# A nanobody against a Notoacmeibacter SH3 domain-containing protein

The target is an SH3 domain-containing protein from Notoacmeibacter sp., and the sequence used may be just one domain of it. The binding site consists mostly of β-strands and adjoining loops.

Target sequence: MIRLAATGVLAAALSASLMPLARAGEDVTCLRVVHVAAGDALNLRLDPDADARVVDRMAPGRHGLIRKMDVCTPQGIKASRQWCRVSHMEGGRIRIGWVKRHFIAPVPCPAAARG

Starting nanobody, 126 residues: QVQLVESGGGSVQAGGSLRLSCAASGNTSSISFMGWFRQAPGKEREGVAALFRAVGYTYYADSVKGRFTVSLDNAKNTVYLQMNSLKPEDTALYYCAATQKHDVYDLLDPEEYKYWGQGTQVTVSA

Predicted structure:
């Protein structure tokens, strides 16, 4: 850890040159299934309701790409209790529906998903 | 309500490149999916590449992966197909297609698409 004390590190790298790269990965965010047992799957539902018809199933670690379509709702309540409208993309198959926010977490999208 | 006009077709030798364009007009804000299809003589129309507009997801037929790239210019309402490393078997009439459906079972299935262009010919000689 030899170059931490080098005065040139802080003096030469003035603040203007230290801010350029924050946005590179932020435009493309995918989701992964969380809080679901390995032998089970997260249901994608037609409506934001735990009793709504299941239109797809997303197994943790074995699902296609998942993207959020809109802000999760209703706003103003605990985030884990919100519902999110998402798209699930498996090859040429596209399904759109609702999941409870509790069961999804953001991850960077794979390079193939960025187009 | 949606019109599609393809351009950019032509003749090229194997290994060459072409870029197809599809200009969309009319009620374009409701278009959710766009795709490129092709039909060679004596064959059924087949999906080549498609794009899910809302999230920028693209999907390709196995026969063109790594060689073809679909992209969209939202400001011009124009979808492109960049075709590189062309082969004689890529010879076909290429069609642009669009749909306003909310989701699709198969992005490369022509039956998912409502609006079609006239087609532009691509000919690749050995």
């Amino acid at each position: 850890m030899i170059r931490l004390a080098a005065t040139g590190v802080l003096a030469a790298a003035l603040s203007a040159s230290l801010m350029p790269l924050a946005r590179a990965g932020e435009d493309v965010t995918c989701l992964r299934v969380v809080h679901v047992a390995a032998g089970d799957a997260l249901n994608l539902r037609l409506d934001p309701d735990a009793d709504a018809r299941v239109v797809d199933r997303m197994a943790p670690g074995r699902h296609g790409l998942i993207r959020k379509m809109d802000v999760c709702t209703p706003q103003g309540i605990k985030a884990s209790r919100q519902w999110c409208r998402v798209s699930h993309m498996e090859g040429g198959r596209i399904r759109i529906g609702w999941v409870k926010r509790h069961f999804i977490a953001p991850v960077p999208c794979p390079a193939a998903a960025r187009g | 309500q949606v019109q599609l006009v393809e351009s950019g077709g032509g003749s090229v030798q194997a290994g060459g490149s072409l870029r197809l364009s599809c200009a969309a007009s009319g009620n374009t804000s409701s278009i959710s999916f766009m795709g490129w299809f092709r039909q060679a003589p004596g064959k059924e129309r087949e999906g080549v590449a498609a794009l899910f507009r809302a999230v920028g997801y693209t999907y390709y037929a196995d026969s063109v992966k790594g060689r073809f790239t679909v992209s969209l210019d939202n400001a011009k309402n124009t979808v492109y197909l960049q075709m590189n490393s062309l082969k004689p078997e890529d010879t076909a009439l290429y069609y642009c297609a669009a749909t306003q459906k909310h989701d699709v079972y198969d992005l490369l299935d022509p039956e998912e698409y409502k609006y079609w262009g006239q087609g532009t010919q691509v000919t690749v000689s050995a």

Numbering runs sequentially along each chain and follows no antibody scheme. All structures and outcomes here are computed, so real binding may differ. Each trial modifies the incumbent, the best design so far, and is compared with it.

## Trial 1: Phe52Gln, Tyr59His, His102Asp, Asp103Lys

The changes are phenylalanine 52 to glutamine and tyrosine 59 to histidine in CDR2, with histidine 102 to aspartate and aspartate 103 to lysine in CDR3. Phe52 rests against the target's Met69, Ser87, Met89, Ile94 and Ile96, and Tyr59 against its Gly91 and Gly92. His102 hydrogen-bonds to target Arg85 and touches Ile96, while Asp103 lies against target Arg95.

The variant is predicted to bind far worse and has no reliable pose. Lost hydrophobic packing or a lysine beside Arg95 could each contribute.

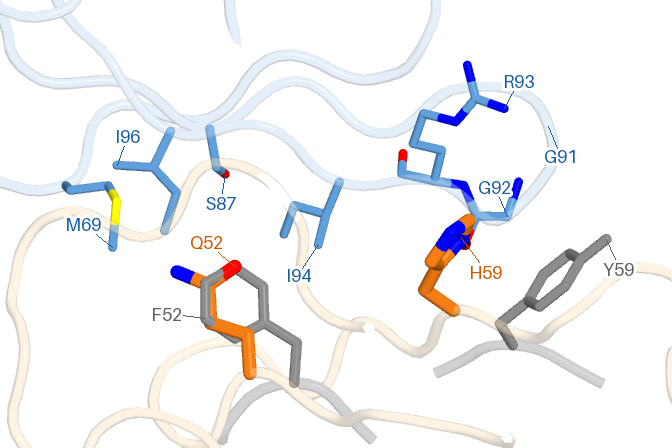
Phe52Gln and Tyr59His near target Met69, Gly91, Gly92, Ile94 and Ile96, with old side chains gray, new ones orange and target residues blue. In every panel, a dashed line is a polar contact in that particular model; the text counts only contacts that most of the models share.

## Trial 2: Tyr105Ile, Leu107Pro

In CDR3, tyrosine 105 goes to isoleucine and leucine 107 to proline. Tyr105 leans on target Arg95. Leu107 shares a backbone hydrogen bond with target Gly92 and packs against Gly92 and Ile94.

The pair is expected to reduce affinity sharply, and the binder's placement becomes uncertain. Proline lacks a backbone NH and restricts the loop, which may disrupt the pairing with Gly92.

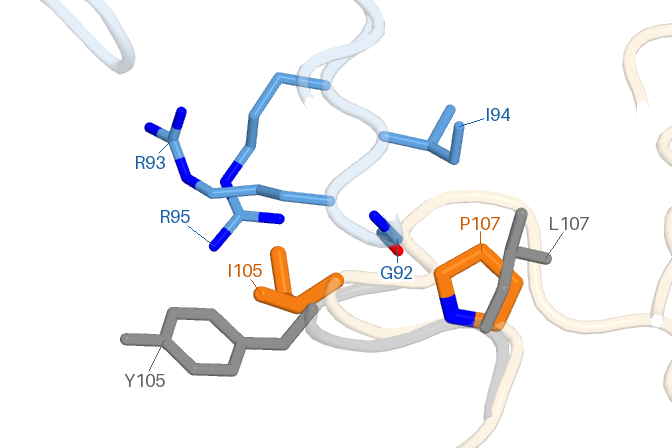
Tyr105Ile and Leu107Pro overlaid on the incumbent's pose, beside target Gly92, Ile94 and Arg95.

## Trial 3: Asp103Gly

This trial changes aspartate 103 to glycine. The aspartate sits against target Arg95 without forming a salt bridge.

The design ranks higher and becomes the incumbent. Gly103 only grazes target Ile94 and Arg95, and binder Phe52 loses contact with target Met69. These contacts do not explain the gain, though glycine may let CDR3 settle more comfortably.

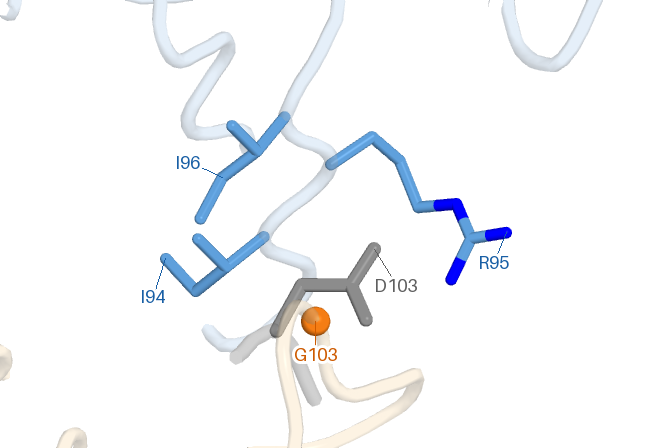
Asp103Gly beside target Ile94, Arg95 and Ile96.

## Trial 4: Tyr59Phe, Tyr105Phe

Two hydroxyls are removed by changing tyrosine 59 to phenylalanine and tyrosine 105 to phenylalanine. The first ring covers target Gly91 and Gly92, and the second meets target Arg95.

Together the changes are expected to hurt. Phe59 keeps its contacts, but CDR3 shifts. Phe105 takes over the backbone hydrogen bond to target Ile94 from binder Val104, which now packs against target Arg95 instead, and Gly103 pairs with target Ile96. This altered register may fit the strand less well.

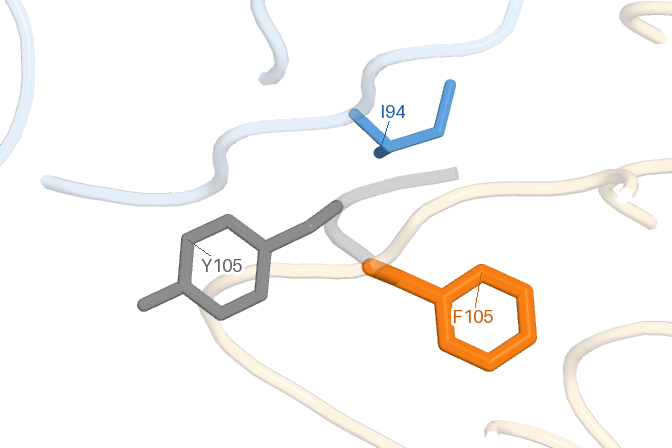
Tyr105Phe near target Ile94, with the old binder overlaid on the new pose.

## Trial 5: Phe33Leu, Gly56Tyr, Tyr57Asp, Leu107Ser

The changes are phenylalanine 33 to leucine in CDR1, glycine 56 to tyrosine and tyrosine 57 to aspartate in CDR2, and leucine 107 to serine. Phe33 and Leu107 both contact target Ile94, and Gly56 brushes target Ala113. Tyr57 packs against the target's Leu65, Met89, Gly91 and Ile94 and hydrogen-bonds to the Gly91 backbone.

This combination ranks far lower, with no dependable pose. Three side chains around Ile94 shrink at once, probably stripping away much of its hydrophobic cover.

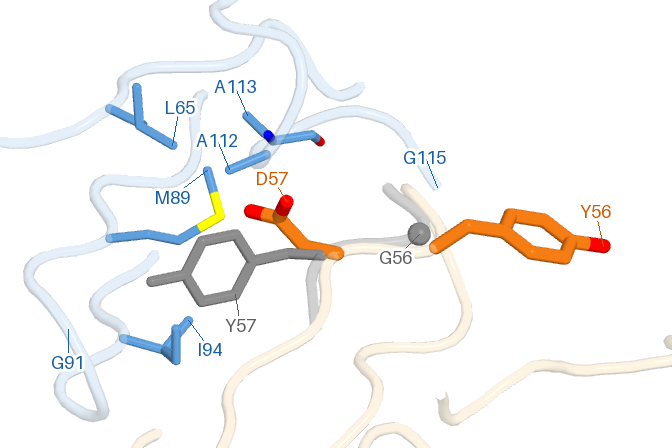
Tyr57Asp and Gly56Tyr overlaid on the incumbent's pose, near target Leu65, Met89, Gly91, Ile94 and Ala113.

## Trial 6: Phe33Asp, Tyr105Ala

Here phenylalanine 33 goes to aspartate and tyrosine 105 to alanine, replacing the rings that meet target Ile94 and Arg95, respectively.

The result is predicted to be severely damaging, and no trustworthy complex emerges. A carboxylate against an isoleucine is a plausible cost, although the two changes are not separated.

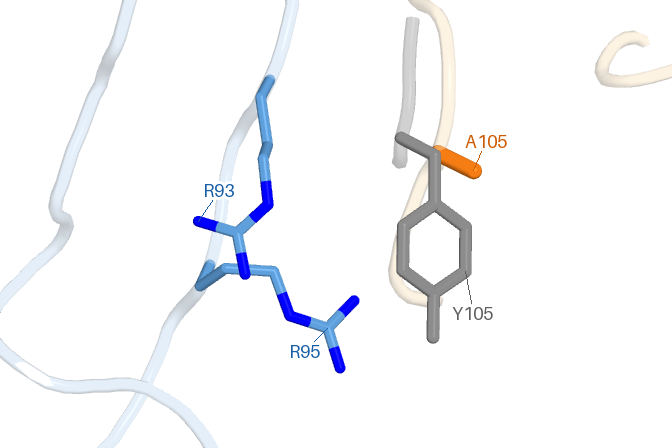
Tyr105Ala overlaid on the incumbent's pose, near target Arg93 and Arg95.

## Trial 7: Val55Gly, Tyr59Ala, His102Gln, Gly103Ile

This trial combines valine 55 to glycine, tyrosine 59 to alanine, histidine 102 to glutamine and glycine 103 to isoleucine. Binder Val55, in CDR2, packs against target Arg67 and Met89 and hydrogen-bonds to Arg67 through its backbone. Tyr59 covers target Gly91 and Gly92, while His102 and Gly103 have only glancing contacts.

Predicted binding is much worse, and the pose is unresolved. Trimming two CDR2 packing residues may leave that loop poorly supported.

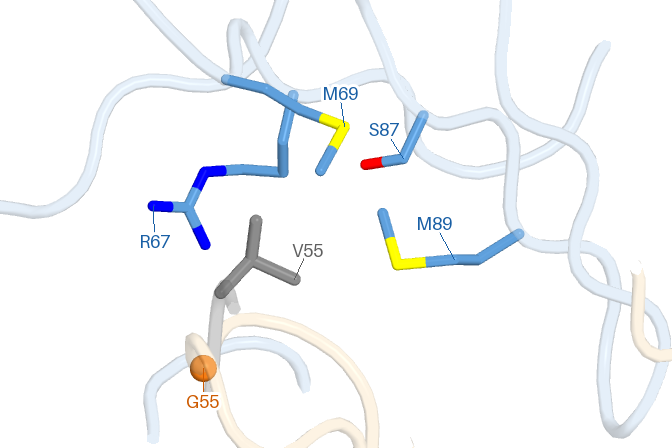
Binder Val55Gly overlaid on the incumbent's pose, near target Arg67, Met69, Ser87 and Met89.

## Trial 8: Tyr59Lys, Val104Thr

The changes are tyrosine 59 to lysine, over target Gly91 and Gly92, and valine 104 to threonine in CDR3. Val104 packs against target Ile94 and pairs with its backbone.

The variant ranks far lower and cannot be placed with confidence. Threonine keeps valine's shape but adds polarity at a hydrophobic contact, while lysine swaps a flat ring for a positive charge near an arginine-rich site. Either may be costly.

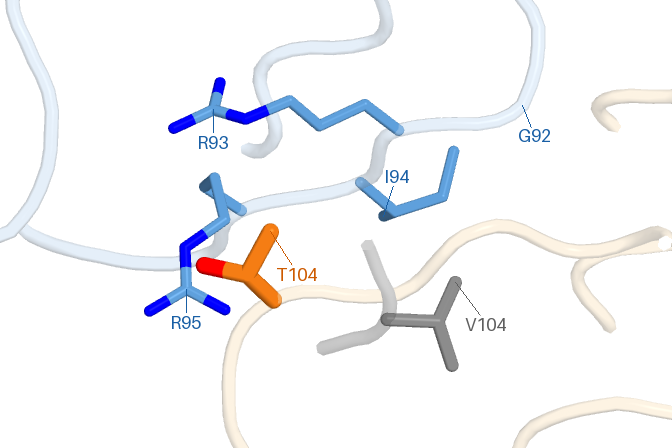
Val104Thr overlaid on the incumbent's pose, beside target Gly92, Ile94 and Arg95.

## Trial 9: Phe33Tyr, Val104Leu

Two residues touching target Ile94 grow slightly: phenylalanine 33 to tyrosine and valine 104 to leucine.

The changes are expected to reduce affinity greatly, leaving no credible pose. The space around Ile94 may be too snug for an added hydroxyl or a longer side chain.

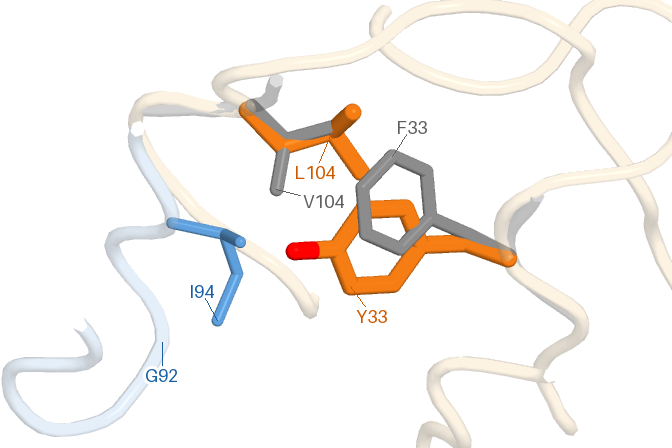
Val104Leu and Phe33Tyr overlaid on the incumbent's pose, near target Gly92 and Ile94.

## Trial 10: Tyr59Ser

The only change is tyrosine 59 to serine, at the contact with target Gly91 and Gly92.

It is predicted to be highly damaging, with no reliable pose. Glycines expose a flat stretch of backbone that a ring can cover, and serine is probably too small to do so. Losing this ring might also have been enough to account for trials 7 and 8.

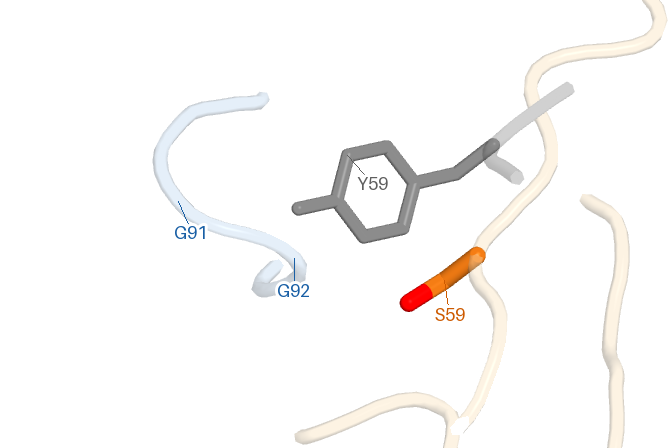
Tyr59Ser beside target Gly91 and Gly92.

## Trial 11: Tyr105Asp, Asp106Asn

In CDR3, tyrosine 105 goes to aspartate and aspartate 106 to asparagine. Tyr105 rests on target Arg95, and Asp106 just reaches target Gly92.

The design is predicted to bind better and becomes the incumbent. Asp105 forms a salt bridge with Arg95, and binder Val104 gains a backbone hydrogen bond to that arginine. Asn106 remains marginal. Charge pairing is the likeliest explanation, though neither change is tried alone.

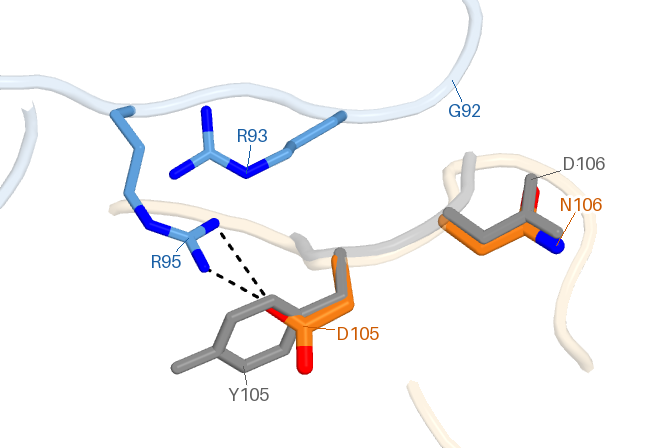
Tyr105Asp and Asp106Asn near target Gly92, Arg93 and Arg95.

## Trial 12: His102Thr

This trial changes histidine 102 to threonine. In the incumbent, the histidine only skims target Arg85 and Ile96.

The change is predicted to be tolerated, ranking about level, and the incumbent stays. Thr102 touches Ile96 lightly, so one weak contact seems to replace another.

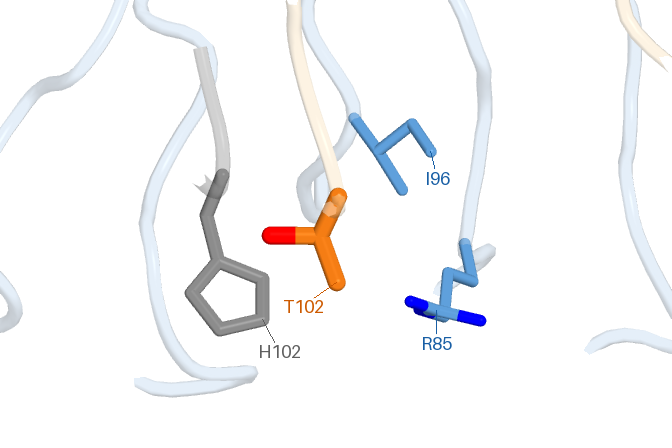
His102Thr near target Arg85 and Ile96.

## Trial 13: Ser32Leu, His102Thr, Gly103Glu, Pro110Val

The changes are serine 32 to leucine in CDR1, plus histidine 102 to threonine, glycine 103 to glutamate and proline 110 to valine in CDR3. Ser32 and Pro110 make no lasting target contact. His102 skims target Arg85 and Ile96, and Gly103 grazes target Ile94.

The set is expected to enhance affinity, and all four changes enter the incumbent. Glu103 forms salt bridges with target Arg53 and Arg95 and packs against the target's Val55 and Arg95. Thr102 now packs against target Ile96 and pairs with its backbone. Leu32 brushes Ile96, and Val110 stays clear of the target.

Glutamate's extra reach may allow charge pairs that the original aspartate did not make. Thr102 alone is neutral, so the gain seems to need at least one of the other changes.

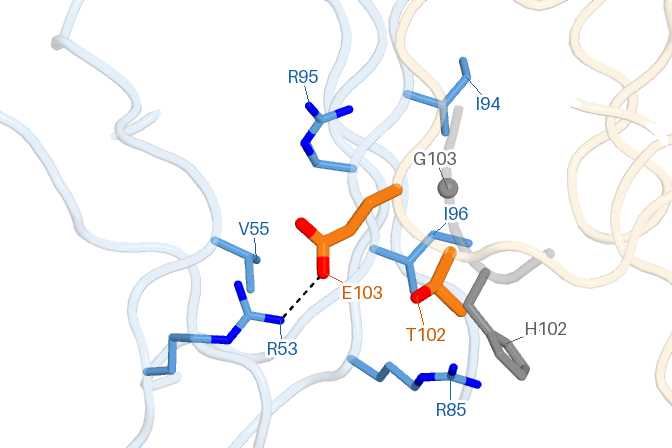
Gly103Glu and His102Thr among target Arg53, Val55, Arg85, Arg95 and Ile96.

## Trial 14: Tyr59Phe

The change is tyrosine 59 to phenylalanine, this time alone, over target Gly91 and Gly92.

Predicted binding is essentially unchanged, and the incumbent keeps tyrosine. Phe59 covers the same glycines, suggesting that the ring matters more than the hydroxyl. This points to Phe105 as the problem in trial 4, although the background differs.

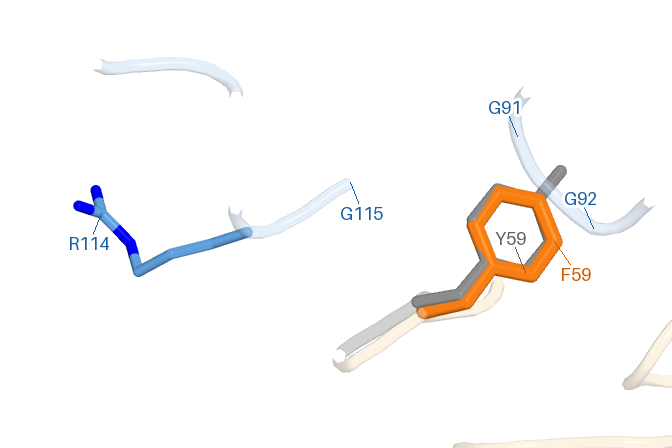
Tyr59Phe near target Gly91, Gly92, Arg114 and Gly115.

## Trial 15: Leu107Ala

This trial changes leucine 107 to alanine. The leucine packs against target Gly92 and Ile94 and shares a backbone hydrogen bond with Gly92.

The variant ranks far lower. Ala107 has no stable target contact, even through its backbone. Binder Phe52, Val55 and Tyr57 lose contacts with target Met89, Arg67 and Leu65, respectively, while binder Leu32 and Ala54 pick up target Ile96 and Met69. The leucine probably anchors an arrangement on which CDR2 also depends.

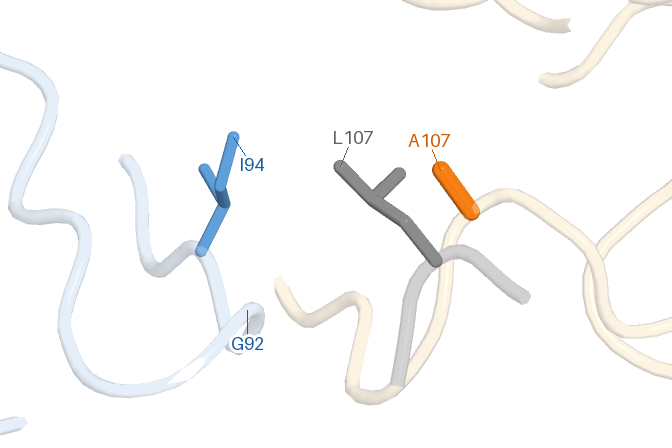
Leu107Ala beside target Gly92 and Ile94.

## The final design

The best design comes from trial 13. Relative to the start, it carries Leu32, Thr102, Glu103, Asp105, Asn106 and Val110. It is predicted to bind far better, with a confidently modelled interface.

Final sequence: QVQLVESGGGSVQAGGSLRLSCAASGNTSSILFMGWFRQAPGKEREGVAALFRAVGYTYYADSVKGRFTVSLDNAKNTVYLQMNSLKPEDTALYYCAATQKTEVDNLLDVEEYKYWGQGTQVTVSA

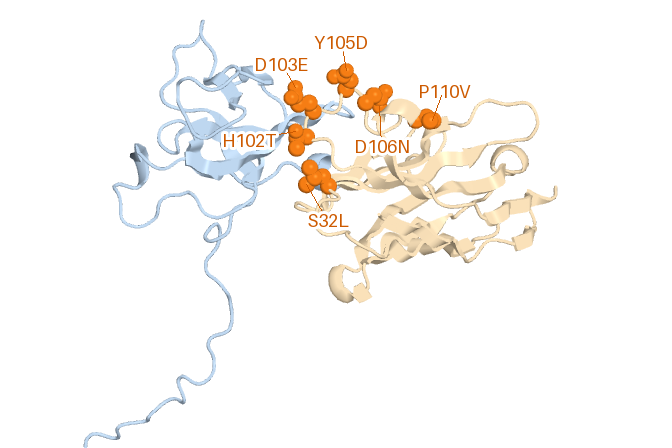
The final complex, with the target pale blue, the binder pale orange and side chains that differ from the start as orange spheres.

## What this target wants

The predictions favor close hydrophobic packing around target Ile94, supplied by binder Phe33, Phe52, Tyr57, Val104 and Leu107, with Phe52, Val55 and Tyr57 also covering target Met89. Single changes support a bulky hydrophobic side chain at binder position 107 and a tyrosine or phenylalanine at 59. Evidence for the other packing residues comes only from combined changes.

The modelled CDR3 pairs its backbone at positions 102, 104 and 107 with target Ile96, Ile94 and Gly92. Beside that strand, the predictions favor acidic side chains: glutamate at 103 for target Arg53 and Arg95, and aspartate at 105 for Arg95. Position 102 accepts histidine or threonine.

The predictions argue against shrinking binder residues 59 or 107 and, less conclusively, against adding polarity or extra bulk around target Ile94, placing lysine near the target's arginines, or shifting the register of CDR3.